# Designing a nanobody against a staphylococcal Mur ligase

Our target was a Mur ligase family protein from Staphylococcus, possibly a single domain of it. The site was mostly loop, with acidic side chains and exposed backbone alongside a few hydrophobic residues.

The target sequence: MIEVTLEQIQEWIPCEIDNEYMDQGIQGVSIDSRDIKSQNLFIPFKGEHVDGHQYVAQALRDGAGASFYQKDTLLDENVEGPIIWVEDTLTALQQLAKAYLEFVNPQVIAVTGSNGKTTTKDMIESLLKPQFKVKKTQGNYNNEIGMPLTILELDIDTEISILEMGMSGFH

The starting nanobody: QVQLQESGGGLVQPGGSLRLSCAASGFTVSSSVMRWYRQAPGEEREFVAFIFKSGSSTNYADSVKGRFTISRDNGKNTLYLQMNSLKPEDTAVYFCVADVRGEPSSWGQGTQVTVSS

The predicted pose of the binder on its target:
Amino acid sequence: MIEVTLEQIQEWIPCEIDNEYMDQGIQGVSIDSRDIKSQNLFIPFKGEHVDGHQYVAQALRDGAGASFYQKDTLLDENVEGPIIWVEDTLTALQQLAKAYLEFVNPQVIAVTGSNGKTTTKDMIESLLKPQFKVKKTQGNYNNEIGMPLTILELDIDTEISILEMGMSGFH
Amino acid sequence: QVQLQESGGGLVQPGGSLRLSCAASGFTVSSSVMRWYRQAPGEEREFVAFIFKSGSSTNYADSVKGRFTISRDNGKNTLYLQMNSLKPEDTAVYFCVADVRGEPSSWGQGTQVTVSS
Repeated sequence: MIEVTLEQIQEWIPCEIDNEYMDQGIQGVSIDSRDIKSQNLFIPFKGEHVDGHQYVAQALRDGAGASFYQKDTLLDENVEGPIIWVEDTLTALQQLAKAYLEFVNPQVIAVTGSNGKTTTKDMIESLLKPQFKVKKTQGNYNNEIGMPLTILELDIDTEISILEMGMSGFH
Repeated sequence: QVQLQESGGGLVQPGGSLRLSCAASGFTVSSSVMRWYRQAPGEEREFVAFIFKSGSSTNYADSVKGRFTISRDNGKNTLYLQMNSLKPEDTAVYFCVADVRGEPSSWGQGTQVTVSS
């Protein structure tokens, strides 16, 4: 999974971060405030009915290392911790994933189909692991969120990414 | 204690310009994220502009992009909104806002801008 400093994020995507937090690290990402792991980057979205920014303070208290925050959204008074100011949180997620993929720069093997995808991934992994640093990840066809999240699961030293492409999101 | 005082509002014709000022005391404008909001009669408060601490990064509502410019003078501890090519739709009370961590955002009392023939 992604493991970077806020200084690296500022170098990779259009954002603003308070200088006091530049050495702060993040590890992995979460889009669900109920599923925060230690040092996650929390990514709120504005939905039709709920603005995810209302959960930023809680996500930071629950152990998130930082959160994205849209510049057009007032800062909640309860927010304590590192904020990464962006124009749009979905765009920022996609930009971060693109930058991370370019930084890791793995060879990609995509596996598709209905059944046997897990077995096929396991066989490919077993053949390659003796010689290469291999990461198996599940691709998500709903690409505007799911694919960025899948890319951010890569380890920094991954040489070969085995991506499972699910067919459930196509129609 | 944080205080924000807006000035520079008034009556202006369509196509005209105004420069709003926001004098700050009790904090340094360069140490906070600063914003302009506006509220038309019967409407909710609406985001207008954002400026990051030292003024290097700004953001605008789509409705004002290319017409409005947020800026500040750190020596005078003052935030500005330059409003050009004003339209009747820009008629509102304009508020200066400081984002303060651990406290509710600080708001000025507002200054009225009226764009009418």

Residues are numbered sequentially along each chain, without an antibody numbering scheme. Nothing here was measured: every structure and every effect on binding was predicted.

At the start, the nanobody's CDR2 loop faced target E16, D18, K71 and E87, while CDR3 reached D18 and the stretch from L75 to G81. CDR1 and the framework met target K71 through L74, and binder V33, F50 and F52 gathered around target W85. Each mutant was built on the best design so far, which I'll call the template.

1. The first mutant combined K53P and D99S. Binder K53 had formed a salt bridge with target D18, and D99 had rested against target L75. Following these swaps, the complex was predicted to be far less stable. No reliable pose emerged. Losing the charge pair was a plausible cause, but the two swaps couldn't be separated.

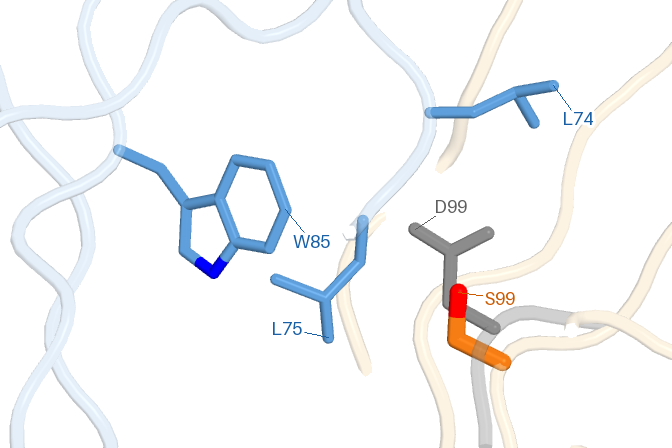
D99S laid onto the template's pose near target L74, L75 and W85, with the old side chain gray, the new one orange and target residues blue. Only one of the repeated predictions is pictured each time, with dashes for its possible hydrogen bonds; the discussion ignores those that don't recur across predictions.

2. Next came F52L, in CDR2, where the phenylalanine had lain against target E16, I17 and W85. The modelled interaction lost a great deal of strength against the template. The nanobody couldn't be placed with confidence, so I can only infer that leucine's branched shape was a poor substitute for the flat ring.

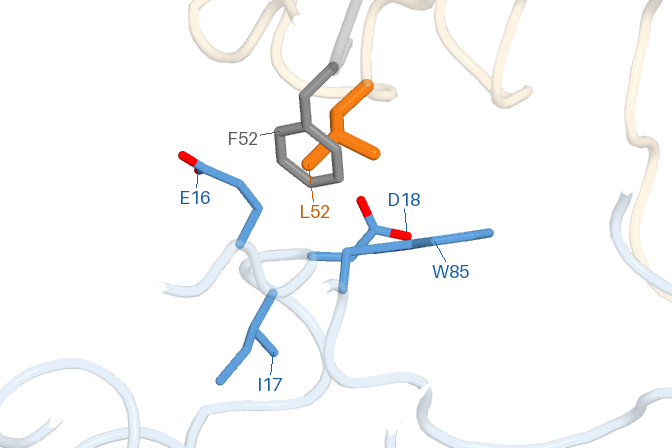
F52L with target E16, I17, D18 and W85.

3. D99K and V100I changed neighbors in CDR3. D99 had touched target L75, while V100 had no regular partner. So here was the deal with this mutant: it was predicted to bind far worse. There was no trustworthy pose to inspect. Reversing a charge or adding bulk might have disturbed the loop.

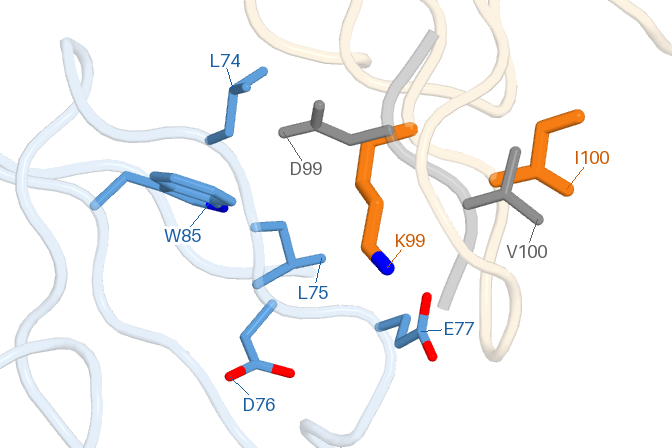
D99K and V100I laid onto the template's pose, with target L74 through E77 and W85.

4. N59R replaced a CDR2 asparagine that had sat against target K71 and E87, and D99W replaced the aspartate beside target L75. The model suggested that the pair left affinity far lower than before. The pose was uncertain. Both new side chains were much larger, so crowding at either position was possible.

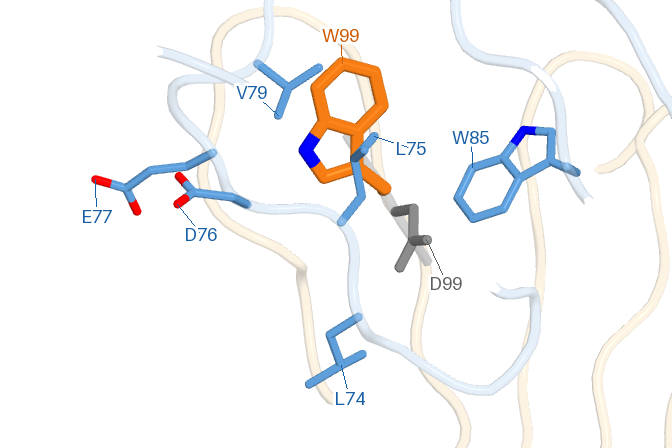
D99W laid onto the template's pose, with target L74 through E77, V79 and W85.

5. R101G and E103R both fell in CDR3. R101 had made a salt bridge to target D18, leaned on L75 and hydrogen-bonded to the backbone of G81, whereas E103 had only grazed target E77. Following these swaps, the computed complex was less stable. No dependable pose came out, though glycine couldn't have supplied the arginine's side-chain contacts, which may have contributed.

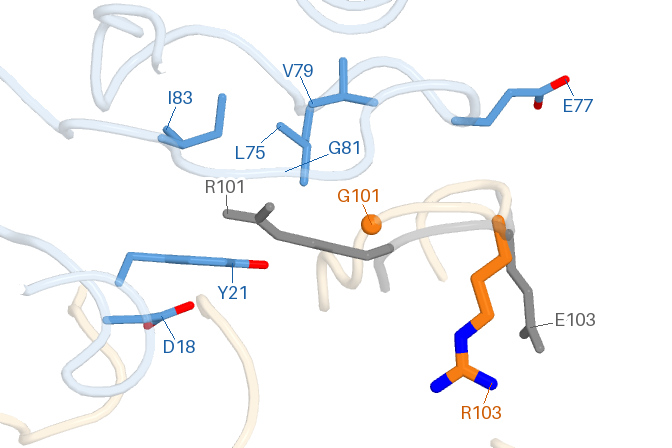
R101G and E103R with target D18, L75, E77 and G81.

6. S57G and S105G put a glycine into CDR2 and another into CDR3. S57 had hydrogen-bonded to target E16 and K71, and S105 had brushed target L74 and L75. The predicted interaction was much weaker than the template's, and its geometry was unresolved. Extra flexibility might have mattered, but neither glycine could be blamed individually.

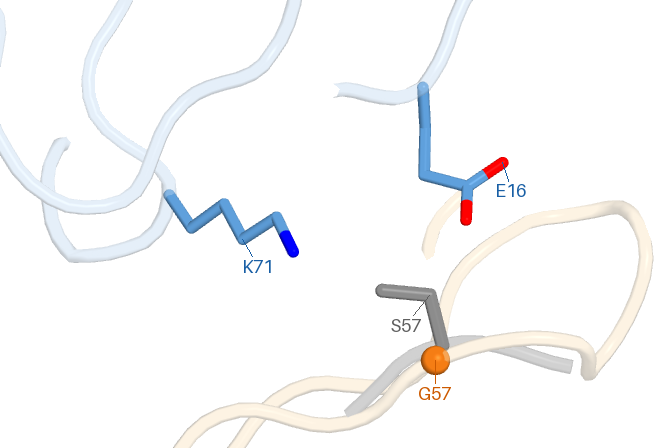
S57G laid onto the template's pose, with target E16 and K71.

7. N59S shortened the CDR2 side chain lying against target K71 and E87. Here was the deal this time: the mutant was predicted to bind far better. S59 stayed against target K71 and gained a hydrogen bond to E87, although binder G102 lost its backbone hydrogen bond with target E77. The small hydroxyl probably met the carboxylate at a distance and angle that the longer amide couldn't manage. N59S was carried forward in the new template.

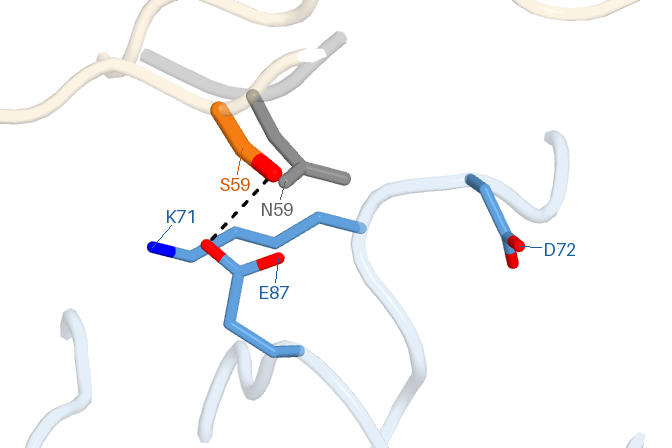
N59S with target K71, D72 and E87.

8. R101N replaced the CDR3 arginine that had reached target D18, L75 and G81. The model put affinity lower than before. N101 made no lasting contact, and binder S59 came off target K71. Binder G102 found a backbone hydrogen bond with target V79, and P104 met target D76 and N78, but these gains apparently didn't cover the losses in this template.

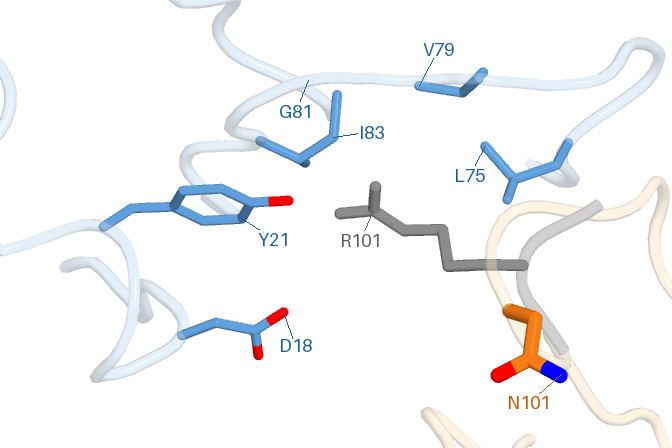
R101N with target D18, L75, V79 and G81.

9. R101F put an aromatic ring in place of that same arginine, the partner of target D18, L75 and G81. Following the swap, the predicted complex was less stable. F101 kept the contact with target L75 but offered neither the salt bridge nor the hydrogen bond. Hydrophobic contact alone seemed unable to replace them.

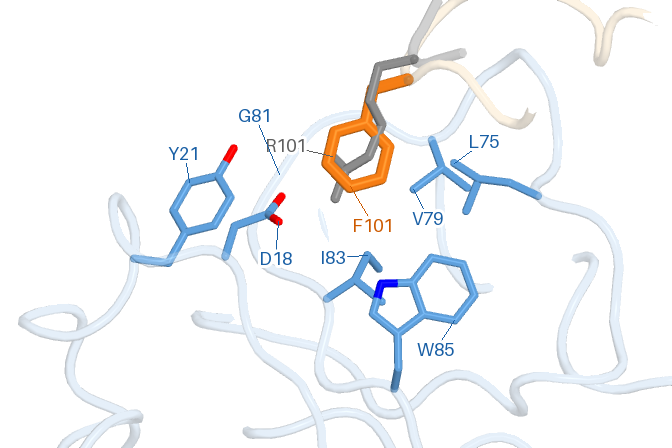
R101F with target D18, Y21, L75, G81 and I83.

10. This mutant paired F52P with R101N. F52 had covered target E16, I17 and W85, and R101 had engaged target D18, L75 and G81. The modelled interaction kept roughly the strength of the template, which stayed in place. P52 touched only target E16, and binder S54 gained a hydrogen bond to that glutamate. N101 again lacked a partner, with shifts elsewhere much like those in mutant 8. Since R101N alone had been costly, proline appeared to compensate, perhaps by reshaping CDR2.

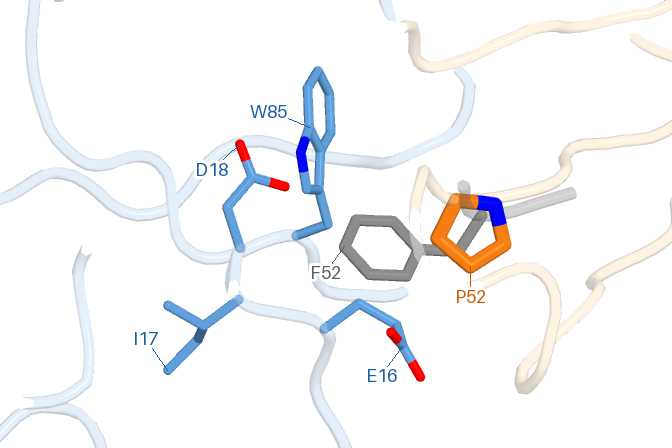
F52P with target E16, I17, D18 and W85.

11. F52P and S57G came together in CDR2, removing the ring that had met target E16, I17 and W85 and the serine that had bonded to target E16 and K71. So here was the deal: this one was predicted to bind better. P52 rested on target E16, binder S54 hydrogen-bonded to it, and G57 used its backbone to bond with target E16 and K71. In CDR3, R101 added contact with target I83, and G102 recovered its backbone bond with target E77. Proline restricts a backbone while glycine permits unusual turns, so together they may have fitted the loop around target E16. Both swaps joined N59S in the template.

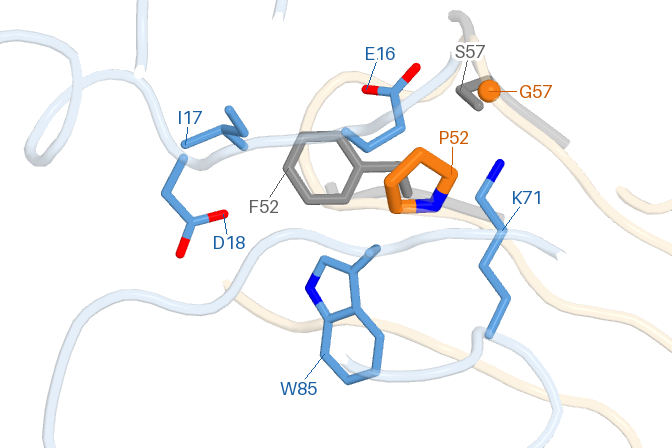
F52P and S57G with target E16, I17, D18, K71 and W85.

12. R101N was then made on this template, where the arginine had contacted target D18, L75, G81 and I83. The model suggested that it left affinity about where it was, and the swap wasn't kept. N101 had no consistent partner, but binder G102 moved its backbone bond from target E77 to V79, P104 met target D76, and S105 bonded backbone to backbone with target L75. That pairing, or the remodelled CDR2, may have made the arginine more dispensable than in mutant 8.

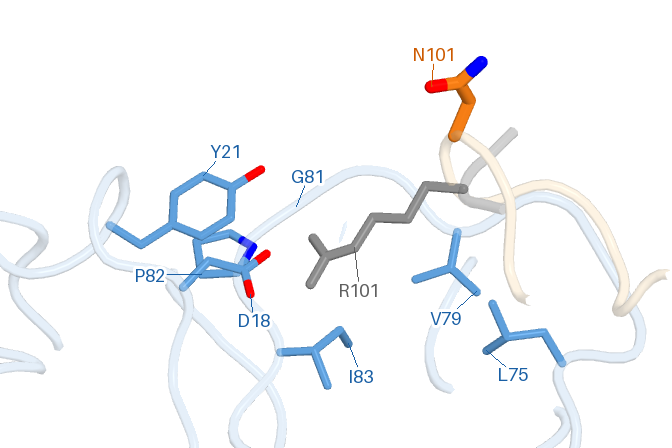
R101N with target D18, L75, V79, G81 and I83.

13. K53R kept the positive charge at the CDR2 position that had formed a salt bridge with target D18. Following this swap, the computed complex was less stable. R53 bridged to both target D18 and E20, but binder R101 lost its links to target D18, L75 and G81. The two arginines may have competed around one aspartate, so an extra salt bridge in one loop came at the other's expense.

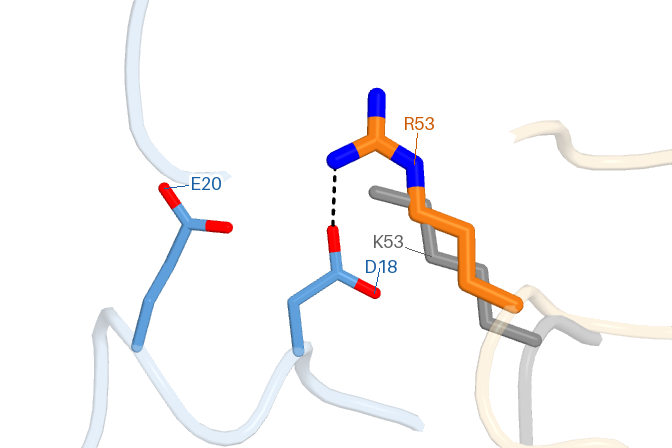
K53R with target D18 and E20.

14. K53R was next combined with S105E. The lysine had paired with target D18, and the CDR3 serine had skimmed target L74 and L75. The predicted interaction lost strength against the template. R53 kept the bridge to target D18, and E105 settled against target L74. Binder R101 held its contacts this time, so the contacts offered no clear explanation.

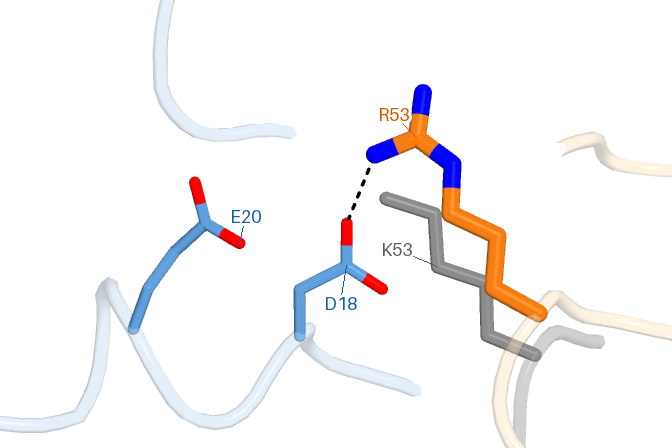
K53R beside target D18 and E20.

15. S105E on its own replaced the serine that had lightly touched target L74 and L75. The deal here was that the mutant was expected to bind worse. E105 again lay against target L74, with no changes elsewhere. A carboxylate was probably unwelcome next to a leucine on an already acidic surface, which could also have contributed to the previous result.

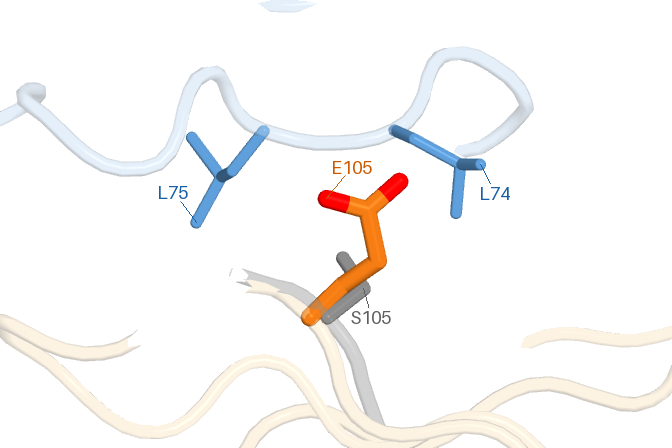
S105E with target L74 and L75.

16. S31N, at a CDR1 position without steady contact, accompanied K53R, at the partner of target D18. In the model, these swaps left affinity lower than before. N31 stayed unengaged, and R53 bridged to target D18 and E20. Binder P104 and S105 gained contacts with target D76 and L75 respectively, but R101 let go of target L75, G81 and I83. The resemblance to mutant 13 pointed toward K53R, though S31N was never tested alone.

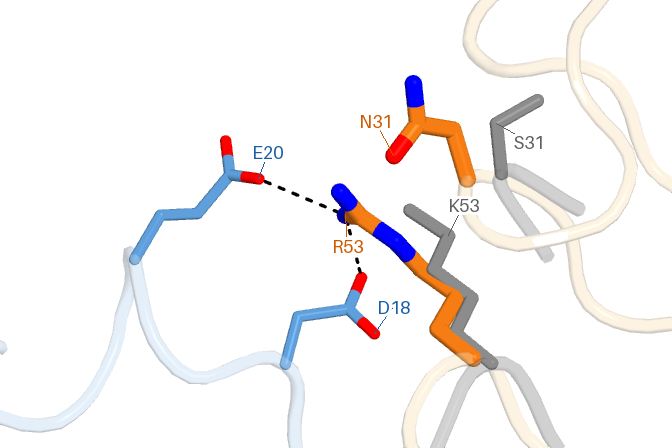
K53R and S31N with target D18 and E20.

17. V33S changed the CDR1 valine resting on target W85, and S59W changed the serine that had touched target K71 and bonded to E87. Following these swaps, the complex was predicted to be less stable. S33 scarcely reached target W85, and W59 lay against target K71 and E87 without the hydrogen bond. Either loss might have outweighed the gains, a salt bridge from binder K53 to target E20 and a backbone bond from binder E103 to target E77.

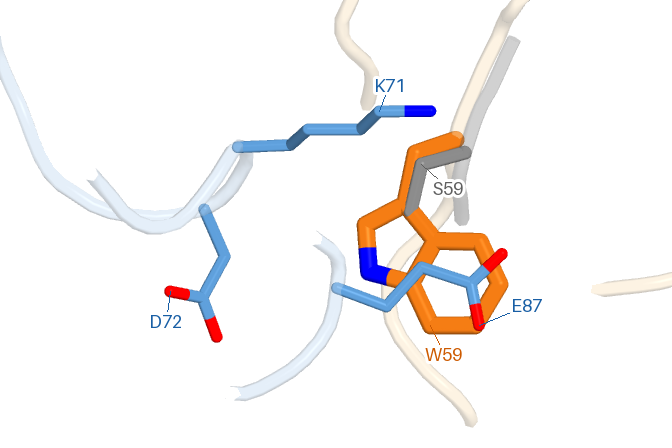
S59W with target K71, D72 and E87.

18. S56R and S59T replaced two CDR2 serines. S56 had just grazed target E16, while S59 had touched target K71 and bonded to E87. The modelled interaction fell far below the template's in strength. R56 remained peripheral, and T59 touched both target K71 and E87 but bonded to K71 instead. Binder S105 gained bonds to the backbone of target L75, while S54 lost its bond to target E16 and R101 lost its hold on target D18 and L75. Threonine's extra methyl may have redirected the hydroxyl, but the new arginine could also have disturbed the loop.

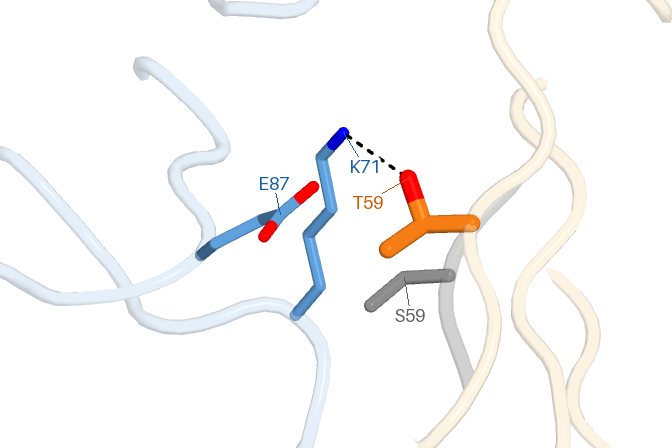
S59T with target K71 and E87.

The best design overall was mutant 11, carrying F52P, S57G and N59S. It was predicted to bind far better than the starting nanobody, with moderate confidence in the modelled interface.

Its sequence: QVQLQESGGGLVQPGGSLRLSCAASGFTVSSSVMRWYRQAPGEEREFVAFIPKSGSGTSYADSVKGRFTISRDNGKNTLYLQMNSLKPEDTAVYFCVADVRGEPSSWGQGTQVTVSS

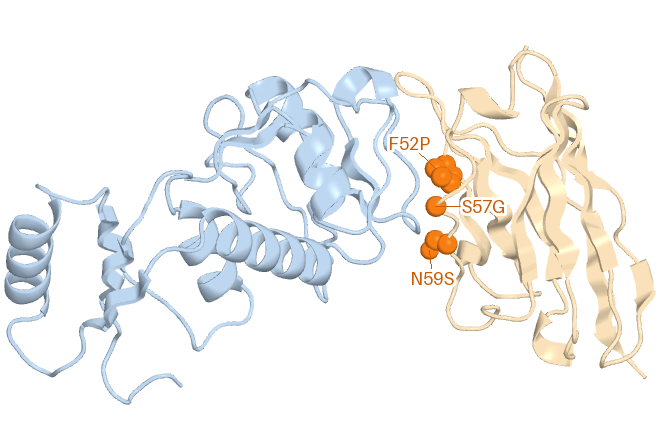
The whole final complex, with the target pale blue, the binder pale orange and the side chains that differ from the start as orange spheres.

So what did this target want from a binder? The predictions favored a small hydrogen-bonding side chain at binder position 59, where serine reached target E87 and gave the clearest gain from a single swap. They also favored P52 and G57 together, with S54, around target E16. Lysine was preferred at 53, facing target D18. Arginine at 101 linked target D18 to L75, G81 and I83, although asparagine did about as well once CDR2 had changed.

The rest of the modelled interface relied on hydrophobic V33 and F50 against target W85, aromatic F47 against target K71 and D72, and R35, Y37 and W107 around target L74, with R35 and Y37 also bonding to nearby target backbone. Of these, only V33 was ever varied. Binder D99 touched target L75 and bonded to its backbone, and every mutant that replaced it fared far worse, though always with a second swap.

The predictions argued against leucine at binder position 52, arginine at 53, phenylalanine at 101 and glutamate at 105, and, less directly, against anything larger than serine at 59. They favored judging each swap across the whole interface, because a contact gained in one loop often came with one lost in another.